# Designing a minibinder against a PaaI family thioesterase

The starting design is a 72-residue minibinder that rests its second helix and first strand against a PaaI family thioesterase from an unclassified Terriglobus. All structures and effects on binding here are a model's estimates, and none has been measured.

Target: MAVLAASAQNVLTKSPGCYVCGPKNPAGLGIHFGHTAPFTAEARTIARREHEGWNGILHGGITFTLMDEAFGWCLHFEGIQAVTAKVETRFLRPVPTDSVLCVRAWVTQDRGRVVYASAEVTSGDRETVFAEATATMMRARSGVENKR

Starting binder: QINFSEDAKEKILSALKDVDKYEGYIRVLAASIIFAEHPDANILSVSVDKDKKEVTATLKKDGKTYRVTFRN

Here is the predicted structure of the unmutated complex.
């Protein structure tokens, strides 16, 4: 079981029921990220009406969730496991429901223990930037199974 | 021309069997599949026709606009 803790994290990173990327979670976002360039993750999704906050506008928390997941994926595709320590988000324009969205995150600086990344949510044609964020990510230790 | 694998078509058509229950999910699934097979295309819209059990997407690739419909 102790060895399982680190191995289980690697094996159980994504589940069919994951809130963001789990295709079998009926309450989830159903988003699939692609590795579009080194240290970069992208996805396409729909601003679903079921996720509105203000009438006709996607809840800002959903917009944030998209970018937070993208931060994780841009590192995960490189074999880096990290947790989000800090995120600064700017909500630039309201996101109309039913919009097609592009979500993108990329590493800006790798300082070893700390990795910095940026993210954005844009319209499907990429002409409107709805939100942007920067993150401080903390690289997880590979020796988690040792615990101490 | 924009082509899709048989696997992509099967996934979308399978989801359309439950369109009355999962219409919003089907649009997201279709957007994800289109992106996976054509990451260089911009997805402008994705719509579902519940009566015909079809998904239609409008894409822009290399300056050209395409309308793609997934149906049986």
């Amino acid at each position: 079981m102790a060895v399982l803790a680190a191995s289980a994290q690697n094996v159980l990173t994504k589940s069919p029921g994951c809130y963001v990327c789990g295709p079998k979670n009926p309450a989830g976002l159903g988003i699939h990220f692609g590795h579009t360039a080194p240290f970069t993750a992208e996805a396409r999704t729909i601003a679903r009406r079921e996720h509105e906050g203000w009438n006709g506008i996607l809840h800002g928390g959903i917009t944030f969730t998209l970018m937070d997941e993208a931060f994780g994926w841009c590192l995960h595709f490189e074999g880096i496991q990290a947790v989000t320590a800090k995120v600064e988000t700017r909500f630039l324009r309201p996101v109309p429901t039913d919009s097609v969205l592009c979500v993108r995150a990329w590493v800006t600086q790798d300082r070893g223990r700390v990795v910095y990344a940026s993210a954005e949510v844009t319209s499907g044609d990429r002409e409107t930037v709805f939100a942007e964020a920067t993150a401080t990510m903390m690289r997880a230790r590979s020796g988690v199974e040792n615990k101490r | 021309q924009i082509n899709f694998s048989e696997d992509a078509k099967e996934k979308i058509l399978s989801a359309l069997k439950d369109v009355d229950k999962y219409e919003g999910y089907i649009r997201v699934l279709a957007a994800s599949i289109i992106f996976a097979e054509h990451p260089d295309a911009n997805i402008l819209s994705v719509s579902v026709d519940k009566d015909k059990k079809e998904v239609t997407a409008t894409l822009k690739k290399d300056g050209k606009t395409y309308r793609v419909t997934f149906r049986n």

On the binder's helix, R27 and V28 lie against target I46, with R27 forming a salt bridge to target D98 and V28 reaching target R48. Further along, A31 meets target R44, and F35 sits among target T36, E42, A43 and R44. On the binder's strand, N42 and L44 touch target D125, I43 touches target R44 and V100, and V46 meets target I46.

Each mutant is made from the running best and compared with it. Mutations always refer to the binder.

## Helix and strand

Q: What do V28P in the helix and N42D in the strand do together?

A: The mutant outperforms the start in silico and becomes the running best. P28 keeps valine's contacts with target I46 and R48, and D42 stays beside target D125, while binder R27 loses a hydrogen bond to the backbone of target D98. These contacts do not explain the gain, and neither mutation can be credited alone.

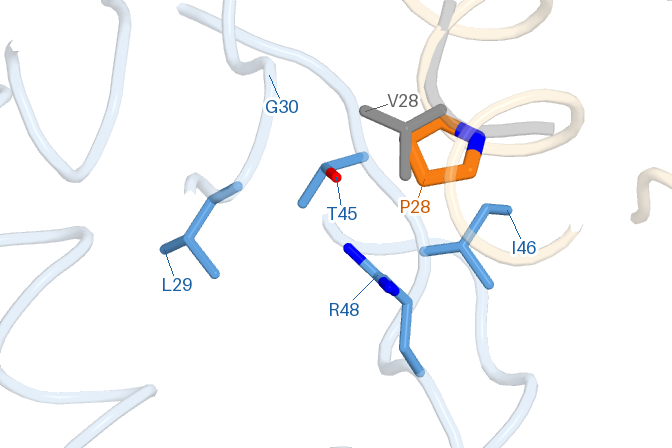
V28P near target I46 and R48, with the old side chain in gray, the new one in orange and target residues in blue. These views use one predicted model apiece and draw its polar contacts as dashes; some don't hold up in repeat predictions, and the text doesn't count them.

Q: How does I43F, in the strand, fare?

A: It is predicted to bind much more weakly. Isoleucine fits against target R44 and V100, but with phenylalanine the model cannot place the binder reliably. The rigid ring may be too bulky for that space.

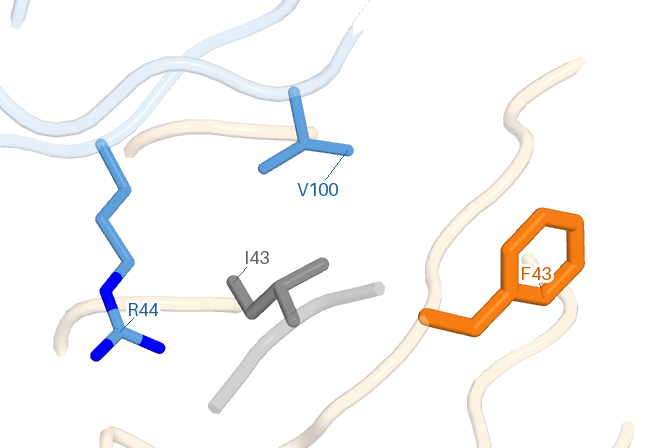
I43F with target R44 and V100.

Q: What happens with P28Q and D42F?

A: The pair underperforms in silico. Q28 retains proline's contacts and adds hydrogen bonds to target T45 and R48, while F42 moves from target D125 to R126. Other contacts appear, though binder G24 loses its backbone hydrogen bond to target R48. Extra hydrogen bonds evidently do not guarantee a better design.

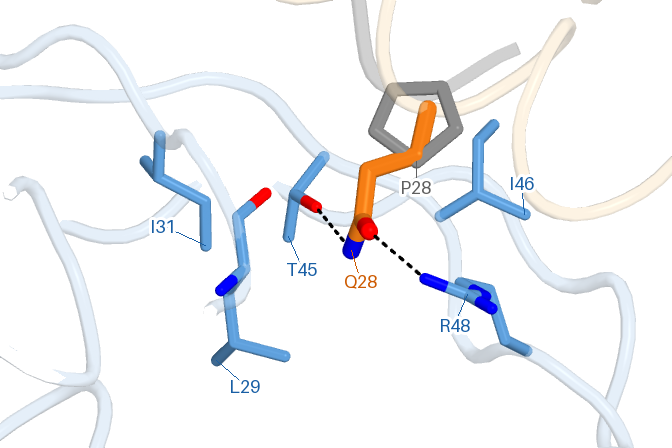
P28Q with target T45, I46 and R48.

Q: What about D42H alone?

A: It is predicted to impair binding severely. Histidine still touches target D125, and binder S32 gains contact with target H32. However, binder P28 leaves target I46 and binder L44 leaves target D125, suggesting that the ring disturbs the fit beyond its own position.

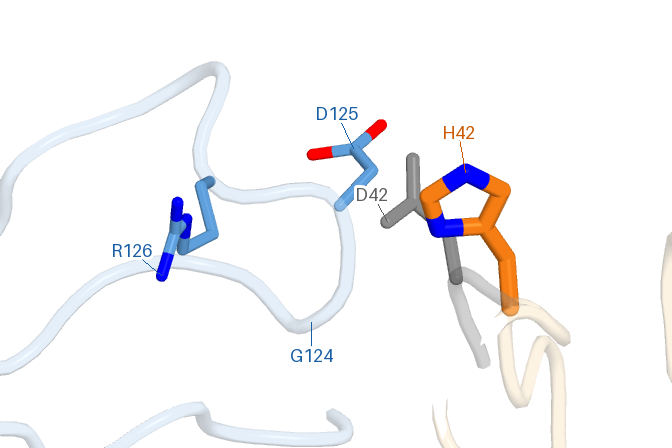
D42H beside target G124, D125 and R126.

## The loop and the helix

Q: What follows from Y25F, in the loop before the helix, combined with F35M?

A: The mutant falls far short in silico, with no dependable binding mode. Y25F removes the hydroxyl that can hydrogen-bond to the backbone of target P26, and F35M puts a flexible chain where a ring lay against target T36, E42, A43 and R44. Either could be responsible.

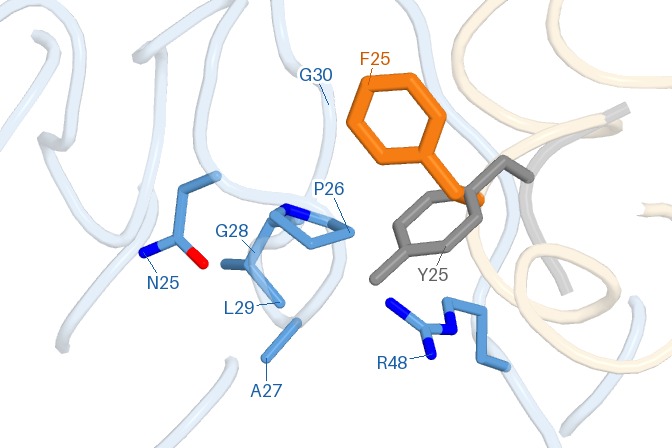
Y25F near target P26 and R48.

Q: How does Y25D compare?

A: It is predicted to bind more tightly and is carried forward. Aspartate trades the hydrogen bond to target P26 for contact and a salt bridge with target R48. That charge pairing probably outweighs both the nearby negative charge of target E50 and the loss of binder G24's hydrogen bond to target R48.

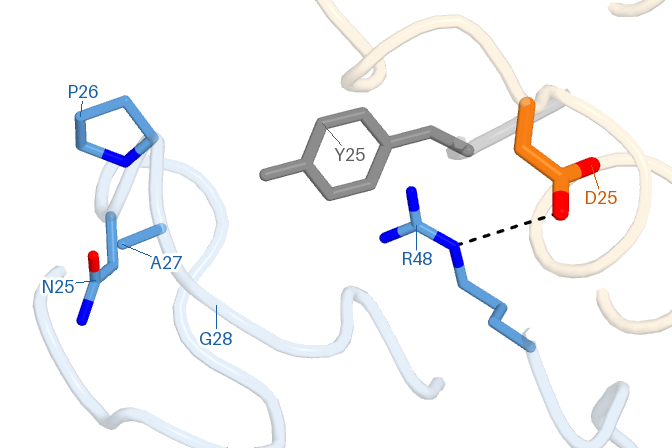
Y25D with target P26 and R48.

Q: What does F35V do in the helix?

A: Predicted binding is much weaker, and the model finds no convincing placement. Valine is hydrophobic too, but probably too short to cover the patch that phenylalanine spans from target T36 to R44.

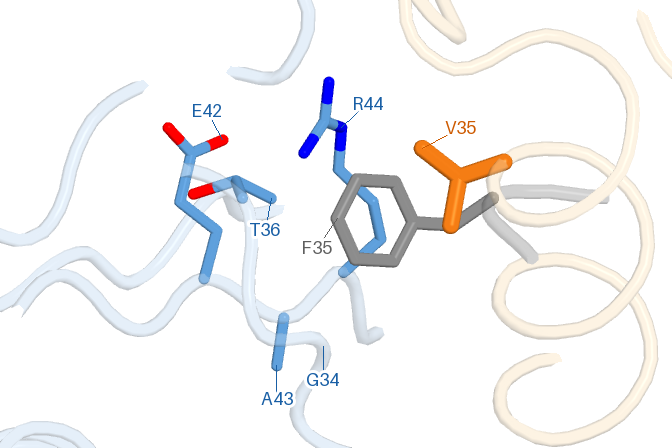
F35V with target T36, E42, A43 and R44.

Q: What results from E23D in the loop and S32E in the helix?

A: Together they are predicted to improve binding, giving a new running best. D23 keeps glutamate's salt bridge and backbone hydrogen bond to target R48 and now also nestles against it. Where serine simply touched target H32, E32 hydrogen-bonds to its side chain and backbone. Binder F35 loses touch with target A43. Either mutation could supply the gain.

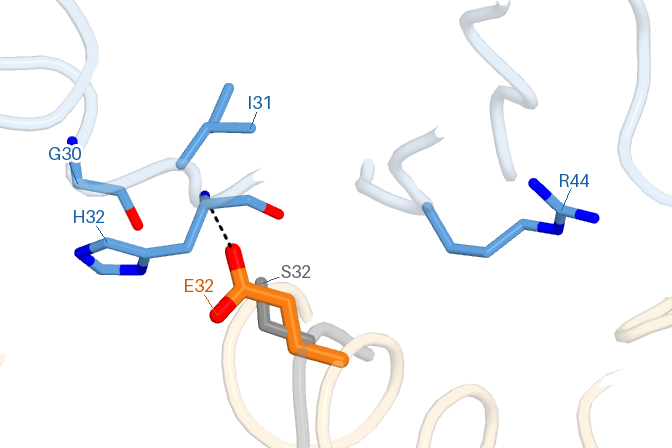
S32E with target G30, I31, H32 and R44.

Q: How do the helix mutations P28T and F35L fare?

A: They underperform by a wide margin in silico. The binder shifts, so that T28 only grazes target I46 and L35 has no lasting partner. Binder D23 loses its hold on target R48, and binder R27 pairs with target E50 while coming close to the like charge of target R48. Weaker packing along the helix may let it slip.

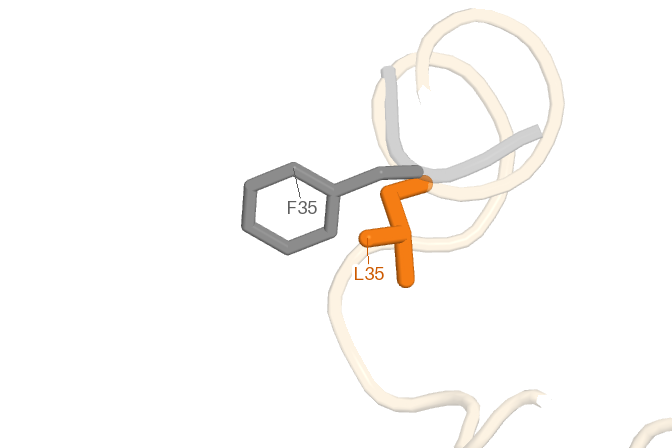
F35L, with the old binder laid onto the new pose and no target residue close enough to draw.

Q: And R27K with F35W?

A: This mutant is predicted to bind more weakly. K27 preserves arginine's contacts with target I46 and D98, and W35 covers phenylalanine's patch plus target A43. Yet binder D23 loses its interactions with target R48, so substitutions that look conservative locally may carry a cost elsewhere.

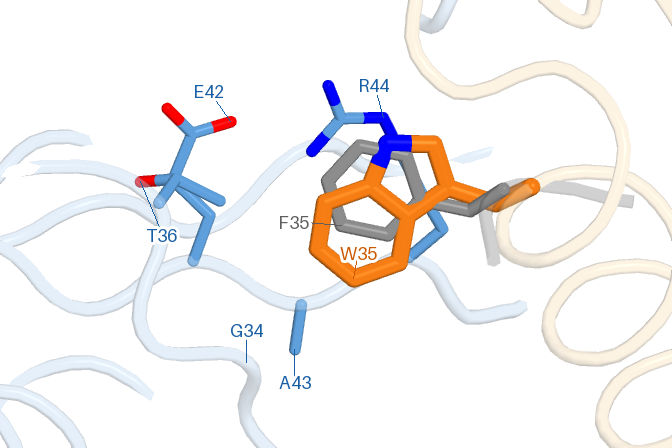
F35W with target T36, E42, A43 and R44.

## The strand and its neighboring loop

Q: What is the effect of D40E in the loop and S45N in the strand?

A: Predicted binding is essentially unchanged, and the running best stays. Before and after, position 40 only brushes target R126 and position 45 only brushes target V100. Such marginal contacts probably explain the tolerance.

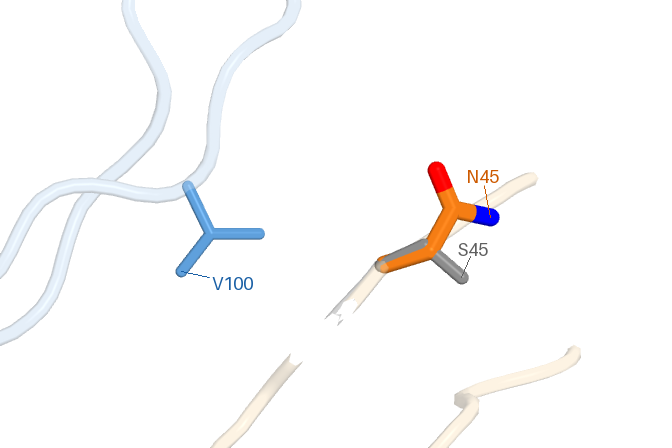
S45N beside target V100.

Q: What about S45L and V46Y?

A: They are predicted to impair binding greatly, leaving the binder's position uncertain. Both enlarge strand side chains, one at the fringe near target V100 and one where valine meets target I46. Crowding is plausible, though it cannot be pinned on either.

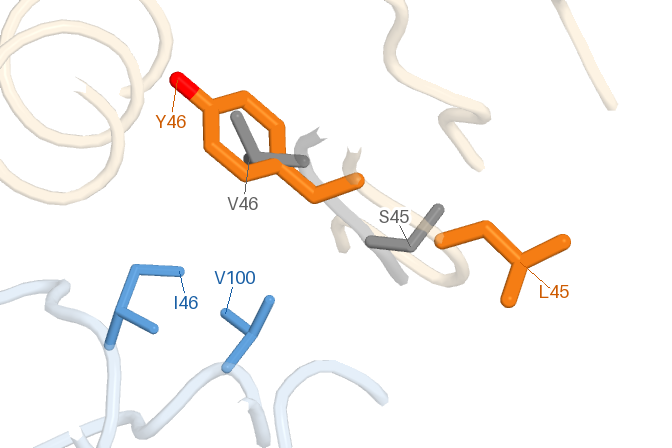
V46Y and S45L near target I46 and V100, with the mutant laid onto the earlier design's pose.

## The helix face

Q: How does F35R fare?

A: It underperforms heavily in silico, and no trustworthy complex emerges. Arginine might seem a partner for target E42, but it also brings positive charge toward target R44 and gives up the ring's hydrophobic surface.

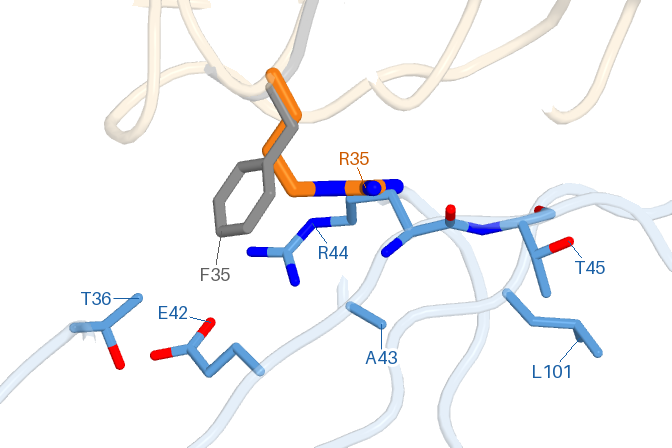
F35R near target T36, E42 and R44, with the mutant laid onto the earlier design's pose.

Q: What does E32Q change?

A: It performs about equally in silico and is not kept. Glutamine gives up the hydrogen bonds to target H32, bonds to the backbone of target G30 instead, and touches target I31 and H32. Negative charge therefore seems unnecessary here.

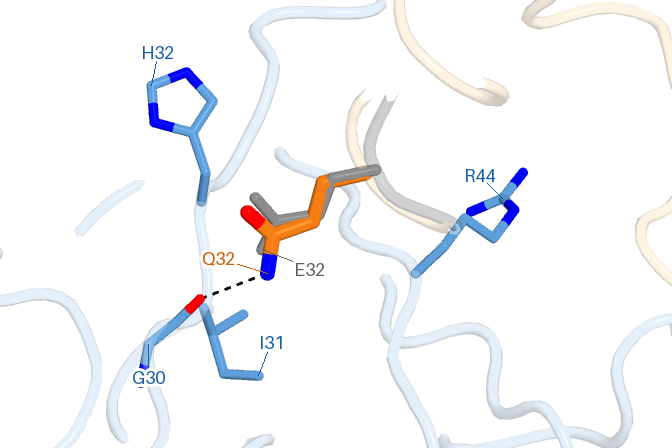
E32Q with target G30, I31 and H32.

Q: What happens when R27V accompanies F35L?

A: The mutant is predicted to bind far more weakly, with no well-defined position on the target. Valine cannot form the salt bridge to target D98, and leucine lacks the flat ring that lay against target T36, E42 and R44. Their separate costs are unknown.

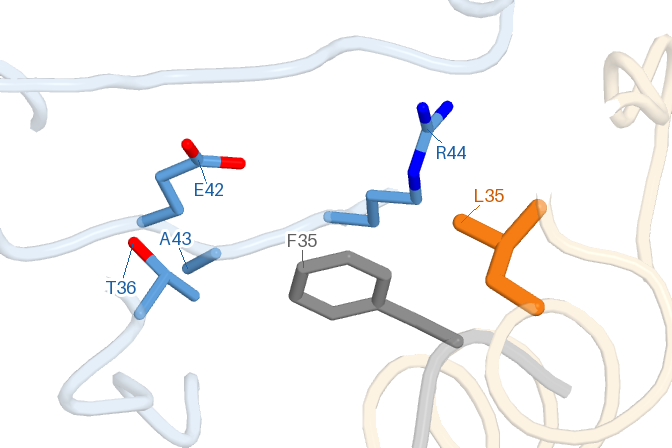
F35L with target T36, E42, A43 and R44.

Q: What do E32Y and F35A do together?

A: They are predicted to impair binding sharply, and the model cannot settle on a complex. Tyrosine replaces the glutamate bonded to target H32, while alanine removes the ring at 35. Given the F35V result, losing that ring may be explanation enough.

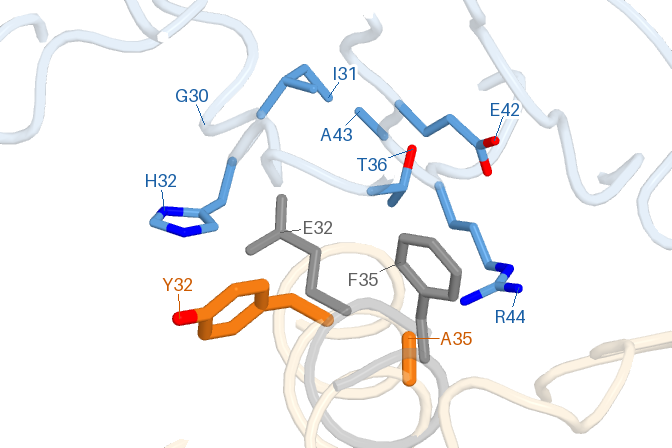
E32Y and F35A with target H32, T36, E42 and R44.

## Strand and helix positions 42 and 35

Q: How does D42L compare?

A: It underperforms in silico. In the running best, D42 touches target D125 and forms a salt bridge with target R126. Leucine touches both but cannot pair charges, which probably costs more than binder F35 gains by reaching target A43 again.

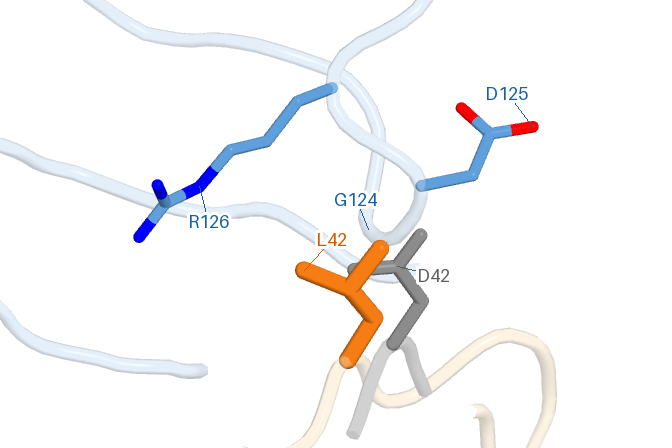
D42L with target G124, D125 and R126.

Q: And F35Y?

A: It is predicted to bind more weakly. Tyrosine hydrogen-bonds to target E42 and stays against target R44, but loses the packing with target T36 and E42. Accommodating the hydroxyl may move the ring from its preferred seat.

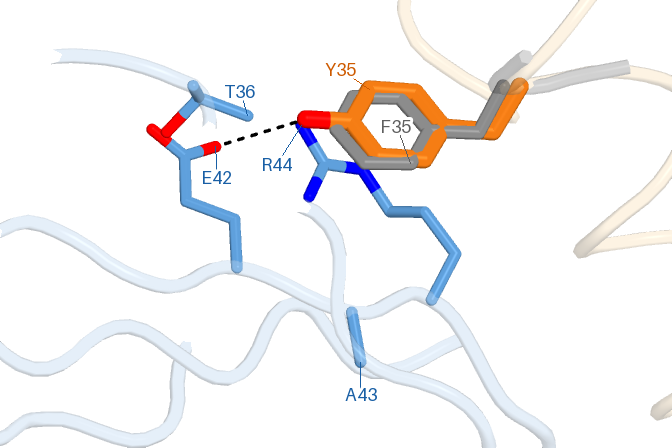
F35Y with target T36, E42, A43 and R44.

## What the target wants

The best design overall carries E23D, Y25D, V28P, S32E and N42D. It far outperforms the start in silico, and its interface is predicted with confidence.

Final binder: QINFSEDAKEKILSALKDVDKYDGDIRPLAAEIIFAEHPDADILSVSVDKDKKEVTATLKKDGKTYRVTFRN

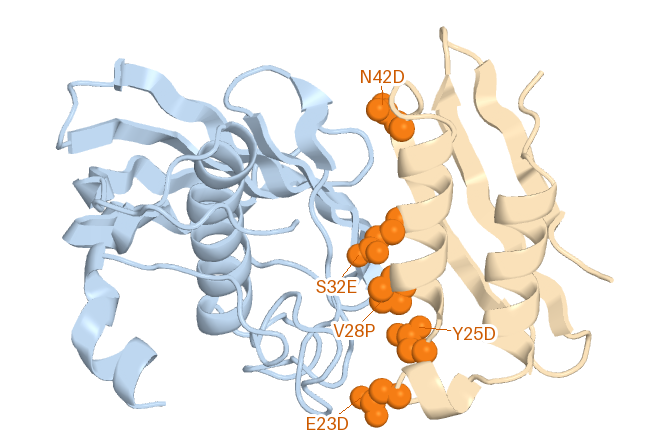
The final complex, with the target in pale blue, the binder in pale orange and side chains that differ from the start as orange spheres.

The predictions favor phenylalanine at binder position 35, against target T36, E42 and R44. Every mutant that replaces it does worse, although only valine, arginine and tyrosine are tested alone, and those retaining an aromatic ring lose least.

Around this anchor, they favor acidic residues facing the target's arginines: D23 and D25 at target R48, and D42 at target R126. Binder R27 supplies the opposite pairing with target D98, though it is never mutated alone. Position 32 accepts either glutamate or glutamine beside target H32.

The remaining packing comes from compact nonpolar side chains: binder P28 and V46 at target I46, A31 and I43 at target R44, and L44 at target D125. The modelled results argue against a bulky ring at 43, histidine or leucine at 42, enlarging 45 and 46 together, and trading close packing for an extra hydrogen bond at 35.